# Side-chain replacements in a minibinder against bacterial archease

The binder covered a patch of the bacterial protein archease where a helical stretch lies beside a long loop. This surface mixes aromatic and aliphatic side chains with asparagines and negatively charged glutamates.

Target sequence: MNKKYTVFDHTADLGVEIYGRDEKELFSNAAHAIFDIMTDINAVYTKVERDIHVEGSGLEDLLVNFLREILYLFNGEGLSLHNFLVSEMDSYHIKGTIRGEFFDPNRHRLNMEVKAVTYHRTEVKKGSHGWTALVIFDV

Starting binder, a helical design of 78 residues: MSPEELYRLFERASEAALAALAEYERRYGPRGEFRERVERFLAAPRRMVEALRGSPYYDYAFELYRAIRERLYRVLRR

Predicted structure:
């Protein structure tokens, strides 16, 4: 399966299922998913890099904290993401680099606003064919 | 984006970012990386204000930026 994510539950919240062959790819695809939902990720150039380090108390908490960091960098610092490159991670921390650029209202469109990343129904699990994560966005 | 849409995004994004920054402080404390985050945040909204220059929303955006700046300077002084 080459699909990075799928979307479900469109009414009040947005549910997203994310896929990866391993944990690093799963988290890179999660970063891709949240930004592709909000904007057209293909319109975001890689003009700047931002190193980040995020901690959690397990993979589910780590995923929520990781996506919240990405959302904060957009909301607070105006950083739009093209991709995330994992340098190291385990169940309790992830380090890596956001490649992207500052939001440009002349070139970038906001397709959907994500208000928050929630813990509601959050799941990260390993199956026989790779990893799957489920996360609910408040939109 | 229309100027109104951009201003509303700036307003909502700023509110969300301030809430996230407060949570970061509670979790990790008020020093070190937290102060660097505050400083980067103080620098960032200027792009949104500049993007609204010449629109009816410029003065609202500037006042929002000033309010954010004053709030965060009080945080840095603690």
């Amino acid at each position: 399966m080459n699909k990075k994510y799928t979307v479900f539950d469109h009414t009040a919240d947005l549910g997203v299922e994310i896929y990866g062959r391993d944990e690093k790819e799963l988290f890179s695809n999660a970063a891709h998913a949240i930004f592709d939902i909000m904007t057209d990720i293909n319109a975001v150039y890689t003009k700047v890099e931002r190193d980040i380090h995020v901690e959690g108390s397990g993979l589910e908490d780590l995923l929520v904290n990781f996506l919240r960091e990405i959302l904060y960098l957009f909301n607070g610092e105006g950083l739009s993401l093209h991709n995330f490159l994992v340098s190291e991670m385990d169940s309790y921390h992830i380090k890596g680099t956001i490649r992207g650029e500052f939001f440009d209202p002349n070139r970038h469109r906001l397709n959907m606003e994500v208000k928050a990343v929630t813990y509601h129904r959050t799941e990260v699990k390993k199956g026989s064919h790779g990893w799957t994560a489920l996360v609910i966005f408040d939109v | 984006m229309s100027p109104e849409e951009l201003y509303r995004l700036f307003e909502r994004a700023s509110e969300a970012a301030l809430a996230a920054l407060a949570e970061y402080e509670r979790r990790y404390g008020p020093r070190g990386e937290f102060r660097e985050r505050v400083e980067r945040f103080l620098a960032a909204p200027r792009r949104m204000v500049e993007a609204l220059r010449g629109s009816p929303y410029y003065d609202y955006a500037f006042e929002l930026y000033r309010a954010i700046r004053e709030r965060l300077y009080r945080v840095l002084r603690r």

All structures and binding outcomes described here were predicted by computation, not measured. A script chose each replacement and applied it to the incumbent, the best design at that point.

## Candidate 1: p.Leu21Val

Leu21, in the binder's first helix, rested against target Tyr72. With valine there, the design was far less likely to bind, by the model, and was set aside. No reliable placement on the target emerged. Valine is shorter and less suited to helices than leucine, so it may have failed to reach the ring or weakened the local structure.

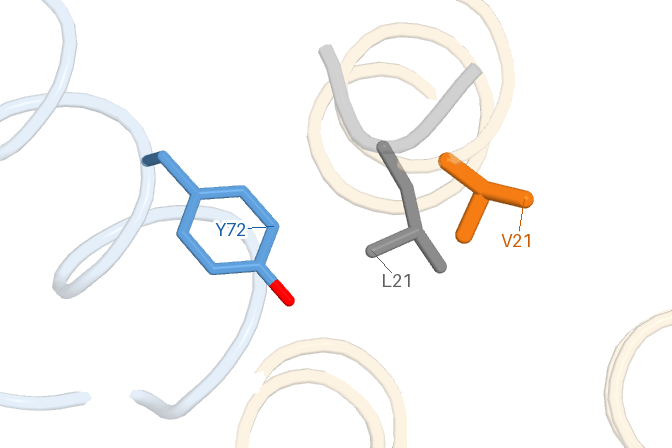
The p.Leu21Val variant is overlaid on the earlier pose near target Tyr72, with the old side chain gray, the new one orange and target residues blue. Here and below, any dashes link polar atoms that lie close in one sampled model; a bond that most other predictions lack is treated as absent in the text.

## Candidate 2: p.Met1Ile

The binder's terminal Met1 touched target Phe103 and formed a backbone-to-backbone hydrogen bond with target Pro105. The isoleucine candidate scored far below the incumbent. Its position on the target was uncertain. Both residues are hydrophobic, which suggested that shape mattered: isoleucine branches beside the backbone and may not fit where flexible methionine can.

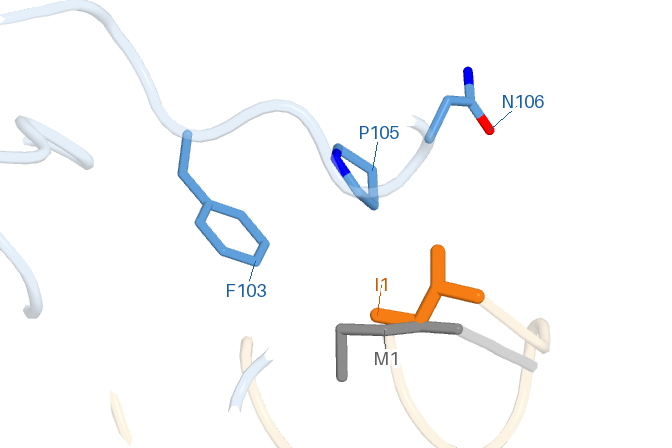
The p.Met1Ile variant is overlaid on the earlier pose beside target Phe103, Pro105 and Asn106.

## Candidate 3: p.Arg37Met

From the binder's second helix, Arg37 formed a salt bridge with target Glu69. Methionine made a much poorer predicted binder and was not kept. The model could not settle on a complex. Methionine retains a long chain but carries no charge, so loss of the pairing with the glutamate was the likely cause.

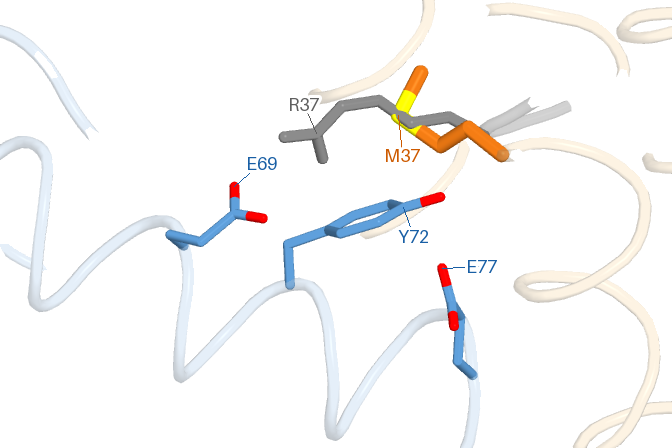
Target Glu69, Tyr72 and Glu77 are shown with p.Arg37Met, superposed on the earlier pose.

## Candidate 4: p.Ala13Thr

Ala13 lay in the binder's first helix, against target Asn75. Threonine scored about level with the incumbent, so alanine stayed. The new residue still met Asn75, and binder Ala16 now touched it too. The site apparently had room for a modest enlargement but gained nothing from it.

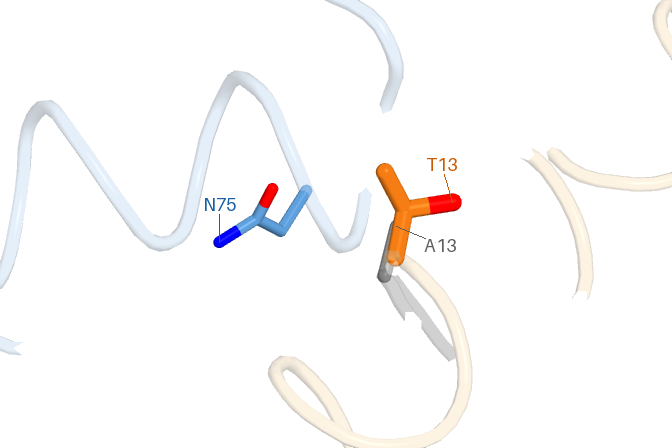
The p.Ala13Thr replacement is shown beside target Asn75.

## Candidate 5: p.Leu9Phe

Leu9, on the binder's first helix, contacted target Phe103 and Leu110. Phenylalanine gave a better predicted binder, which became the incumbent. The ring kept the contact with target Leu110 and exchanged Phe103 for Phe74 and Glu113, while binder Met1 also reached Leu110. A broad, flat side chain probably filled this largely hydrophobic space between the target's helix and loop more completely.

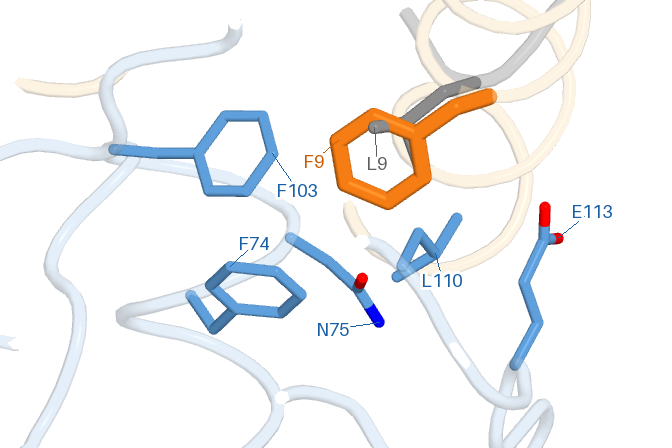
Target Phe74, Asn75, Phe103, Leu110 and Glu113 are drawn around p.Leu9Phe.

## Candidate 6: p.Ala13Arg

In the design now carrying Phe9, arginine replaced binder Ala13, which touched target Asn75. This candidate scored far below the incumbent and was dropped. Arginine still contacted Asn75, so the contacts alone did not explain the fall. A long, charged side chain may have been costly to accommodate where a methyl group had sufficed.

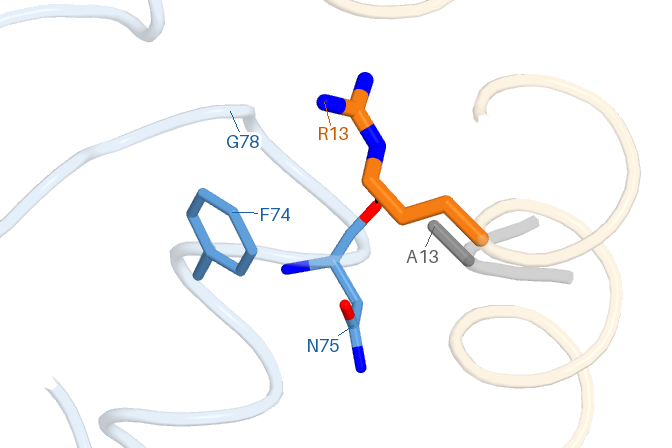
The p.Ala13Arg replacement appears with target Phe74, Asn75 and Gly78.

## Candidate 7: p.Phe9Ile

Binder Phe9 sat against target Phe74, Leu110 and Glu113. Isoleucine left the design less likely to bind, by the model, and phenylalanine remained. Of those partners, Ile9 reached only Leu110. Binder Met1 lost its own contact with that leucine, although binder Ala16 gained one with target Asn75. Hydrophobicity without the ring's reach seemed insufficient to fill the site.

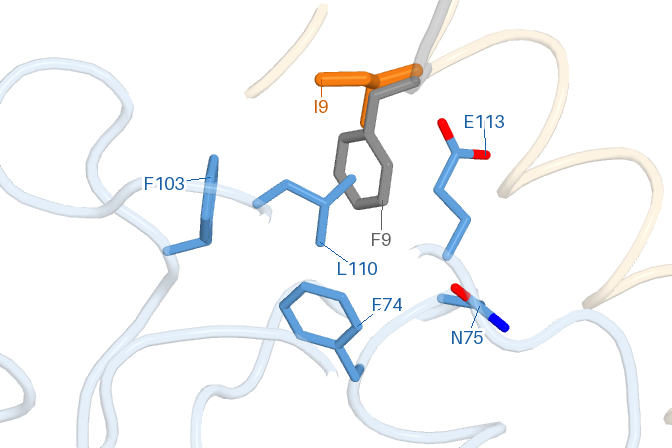
The p.Phe9Ile replacement is shown among target Phe74, Asn75, Phe103, Leu110 and Glu113.

## Candidate 8: p.Ala51Leu

Ala51, in the binder's second helix, only grazed target Pro105. The leucine version was neither a better nor a poorer predicted binder, and the incumbent stood. Leucine did make fuller contact with the proline, but perhaps too near the exposed rim of the interface to matter.

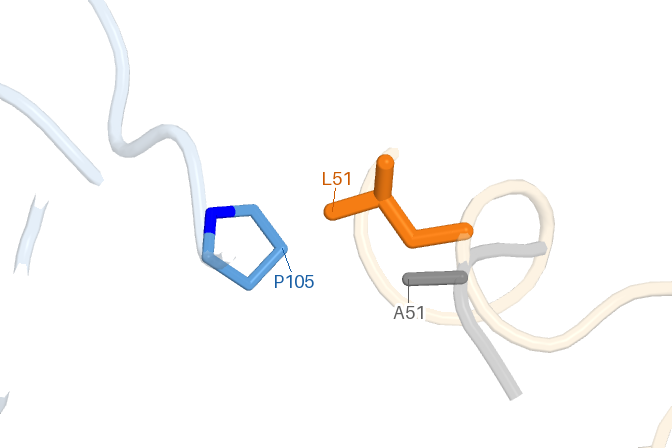
Target Pro105 is drawn next to p.Ala51Leu.

## Candidate 9: p.Arg37Asn

In the incumbent, binder Arg37 paired with target Glu69 and also leaned on target Tyr72. Asparagine scored far below it and was rejected. No dependable bound arrangement was found. Although polar, asparagine is short and neutral, and presumably could not stand in for the salt bridge.

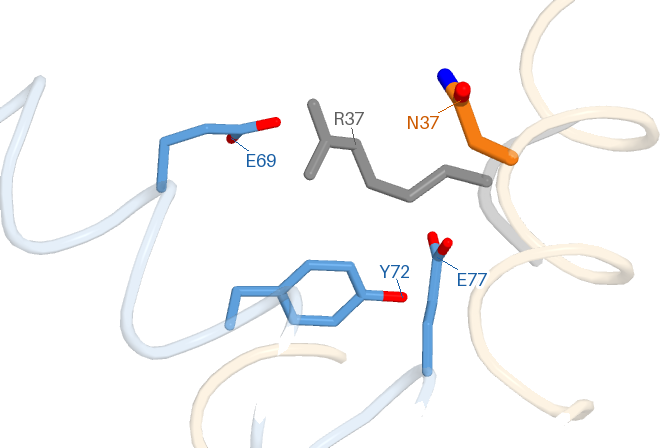
The p.Arg37Asn variant is laid over the earlier pose near target Glu69, Tyr72 and Glu77.

## Candidate 10: p.Arg66Glu

Arg66, in the binder's third helix, had no lasting contact with the target. After the charge reversal, the design was about as likely to bind, by the model, and arginine was retained. Glu66 likewise found no partner, consistent with a position outside the interface. The hydrogen bond from binder Arg27 to target Asn65 disappeared at no evident cost.

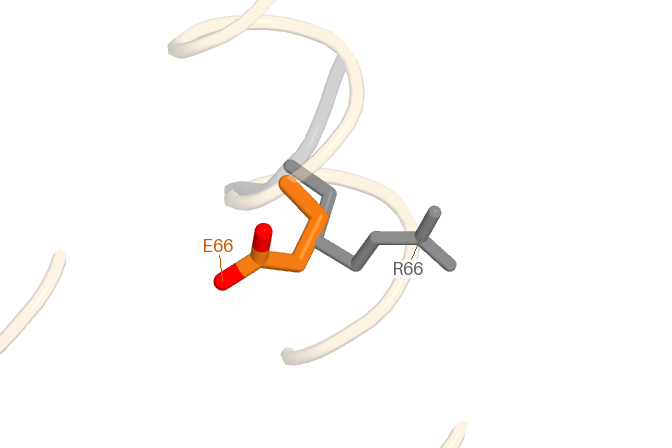
The p.Arg66Glu replacement is shown with no target residue near enough to draw.

## Candidate 11: p.Phe9Ser

Serine took the place of binder Phe9, whose ring met target Phe74, Leu110 and Glu113. The result was a far poorer predicted binder and was discarded. The model could not place it with confidence. A small polar side chain probably left the hydrophobic patch uncovered.

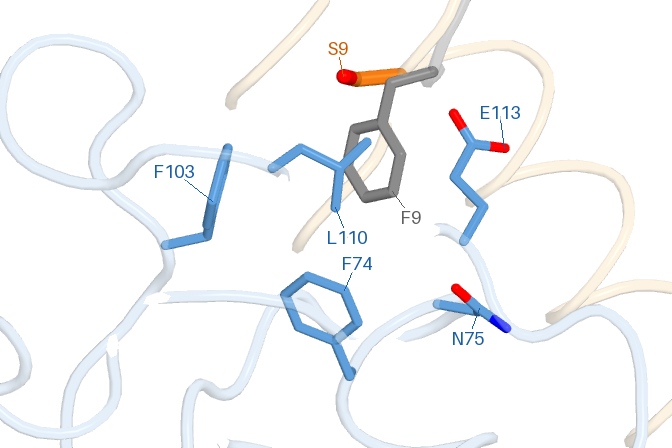
Target Phe74, Asn75, Phe103, Leu110 and Glu113 accompany p.Phe9Ser, superposed on the earlier pose.

## Candidate 12: p.Pro45Ser

Pro45 lay within the binder's second helix and made no persistent contact with the target. The serine candidate scored far above the incumbent and succeeded it, carrying Phe9 along. Ser45 had no steady target partner either, so direct contacts did not account for the gain. Proline lacks the backbone amide hydrogen that helices use for hydrogen bonding. Removing it may have steadied the helix that presents binder Arg37, Arg40, Phe41, Ala44 and Arg47 to the target.

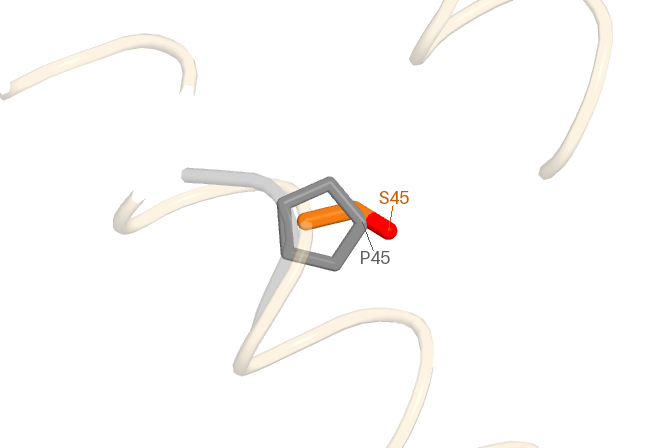
The p.Pro45Ser replacement is shown without target residues, none being close enough.

## Candidate 13: p.Arg27Glu

Arg27, in the binder's first helix, only brushed target Asn65 in the new incumbent. Glutamate scored about the same and was not adopted. It made no stable contact with the target. Tolerance of the opposite charge suggested that this peripheral arginine contributed little.

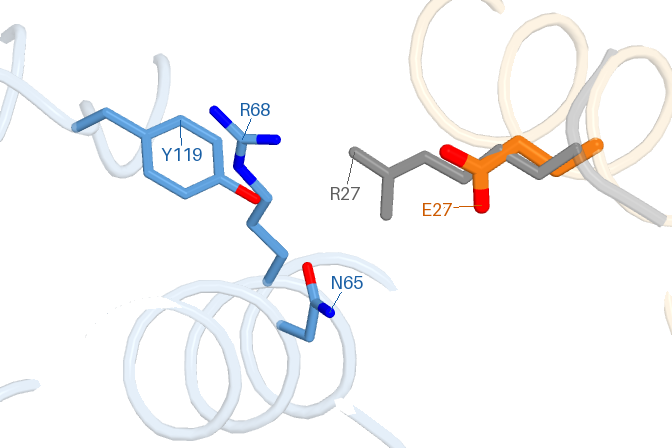
Target Asn65, Arg68 and Tyr119 are drawn near p.Arg27Glu.

## Candidate 14: p.Phe9Tyr

This replacement added a hydroxyl to binder Phe9, the ring contacting target Phe74, Leu110 and Glu113. It yielded a comparable predicted binder, leaving the incumbent in place. Tyrosine preserved those contacts and added a hydrogen bond to target Asn75. The ring seemed to be what counted, and the new bond may only have repaid the cost of taking the hydroxyl out of water.

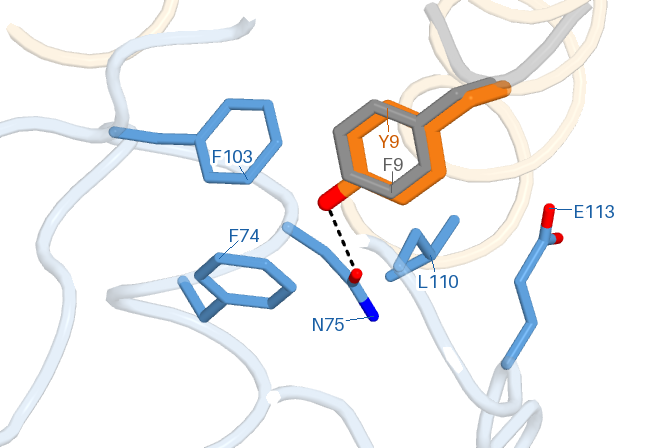
The p.Phe9Tyr replacement appears among target Phe74, Asn75, Phe103, Leu110 and Glu113.

## Candidate 15: p.Phe9Glu

Binder Phe9, still lodged against target Phe74, Leu110 and Glu113, was changed to glutamate. By the model, binding became much less likely, and the change was dropped. No trustworthy complex was predicted. Beyond removing the ring, the replacement would have put a negative charge among hydrophobic residues and near target Glu113, both plausibly unfavorable.

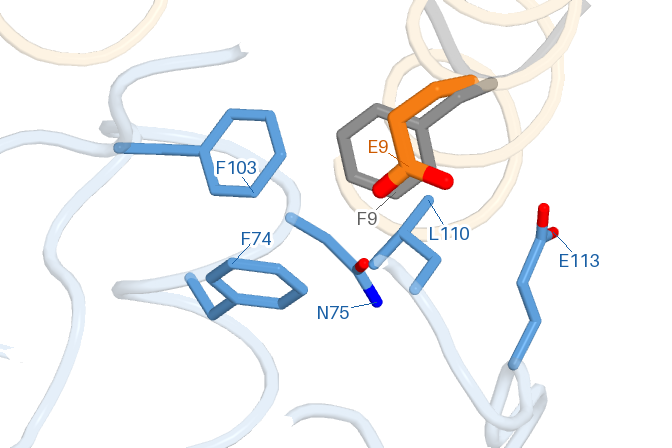
The p.Phe9Glu variant is overlaid on the earlier pose with target Phe74, Asn75, Phe103, Leu110 and Glu113.

## Candidate 16: p.Ala13Leu

Leucine replaced binder Ala13 opposite target Asn75. The candidate scored below the incumbent, so alanine was kept. Leu13 maintained the Asn75 contact, but binder Met1 lost both its packing against target Phe103 and its backbone hydrogen bond with target Pro105. The extra bulk may have nudged the first helix enough to loosen the terminus.

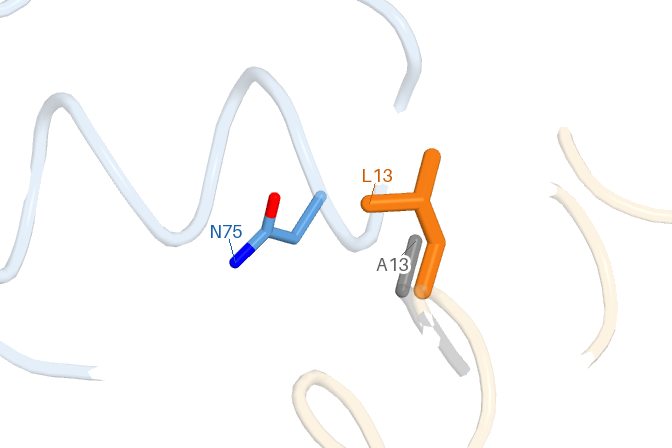
Target Asn75 is drawn beside p.Ala13Leu.

## Candidate 17: p.Ala20Ile

Ala20, in the binder's first helix, touched target Tyr72. With isoleucine the design was about equally likely to bind, by the model, and the incumbent held. Ile20 reached target Arg68 and Leu71 as well as Tyr72. Binder Tyr24 gained a hydrogen bond to target Glu69, and both it and binder Phe41 now met Tyr72. The contacts did not explain why this broader interface brought no advantage.

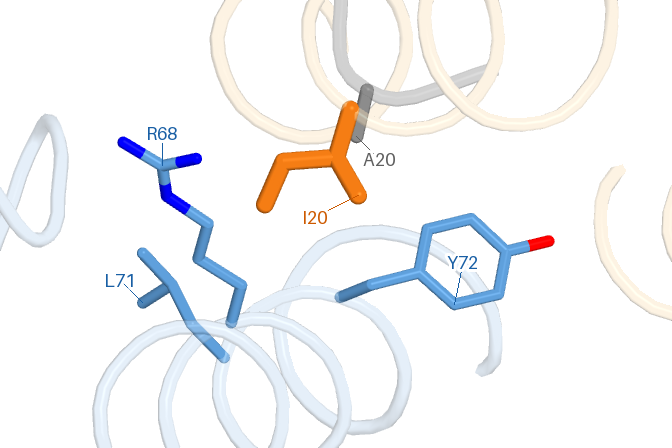
The p.Ala20Ile replacement is shown with target Arg68, Leu71 and Tyr72.

## Candidate 18: p.Met1Asp

Binder Met1 by now nestled against target Phe103, Pro105 and Leu110, with its backbone hydrogen bond to Pro105 intact. Aspartate produced a much poorer predicted binder and was not carried forward. Asp1 held no steady contact, the binder shifted on the target, and binder Arg47 came away from target Phe102. A short, charged side chain probably preferred water to this hydrophobic loop surface.

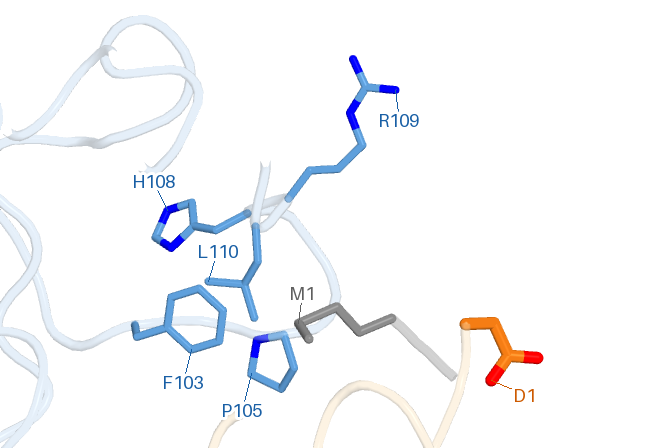
Target Phe103, Pro105, His108, Arg109 and Leu110 are drawn with p.Met1Asp.

## Candidate 19: p.Arg37Val

Binder Arg37 made its salt bridge with target Glu69 and, through its backbone, a hydrogen bond to target Tyr72. Valine scored far below the incumbent, which was retained. The prediction gave no well-defined placement. As with methionine and asparagine, the missing positive charge was the simplest explanation.

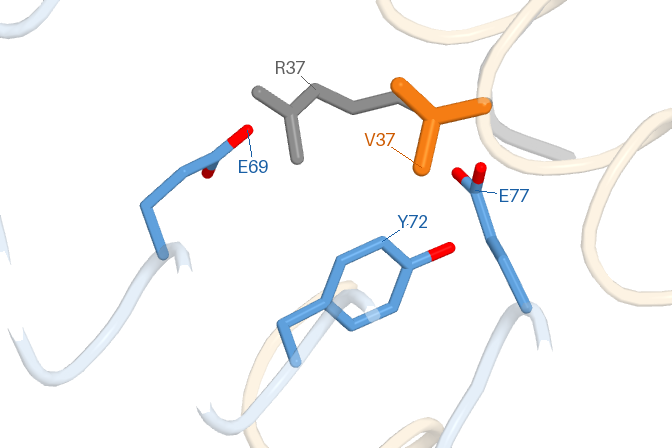
The p.Arg37Val variant is superposed on the earlier pose beside target Glu69, Tyr72 and Glu77.

## The resulting design: p.Leu9Phe + p.Pro45Ser

The best design overall was candidate 12, which combined p.Leu9Phe + p.Pro45Ser. It was a far better predicted binder than the starting design, and its interface was modelled with confidence.

Final sequence: MSPEELYRFFERASEAALAALAEYERRYGPRGEFRERVERFLAASRRMVEALRGSPYYDYAFELYRAIRERLYRVLRR

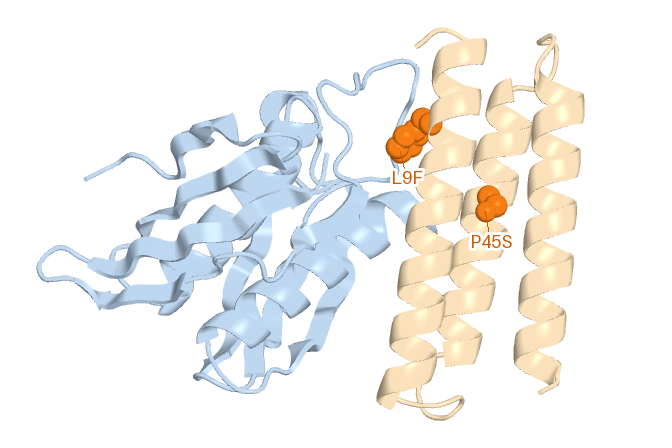
The whole final complex is shown with the target pale blue, the binder pale orange and the side chains from p.Leu9Phe + p.Pro45Ser as orange spheres.

## What the predictions favored against archease

The predictions favored an aromatic ring at binder position 9, either phenylalanine or tyrosine, against target Phe74, Leu110 and Glu113. They also favored methionine at position 1 on the target loop around Pro105, leucine at 21 against target Tyr72, and arginine at 37 opposite target Glu69. Every replacement tried at positions 1, 21 and 37 fared far worse, although only valine was tested at 21. Binder position 13, facing target Asn75, suited a small residue such as alanine or threonine.

Binder Arg12 and Arg40 also formed salt bridges, with target Glu113 and Glu77 respectively, but were never varied, so their importance remained unknown. Larger hydrophobic residues at binder positions 20 and 51 added contacts without predicted benefit, and charge reversals at 27 and 66 made little difference.

By the model, the binder features to avoid were smaller, non-aromatic side chains at 9, isoleucine or aspartate at 1, bulk at 13, shortening at 21 and loss of the charge at 37. The predictions also strongly preferred serine to proline at 45, probably because the second helix presented its contact residues better without a proline inside it.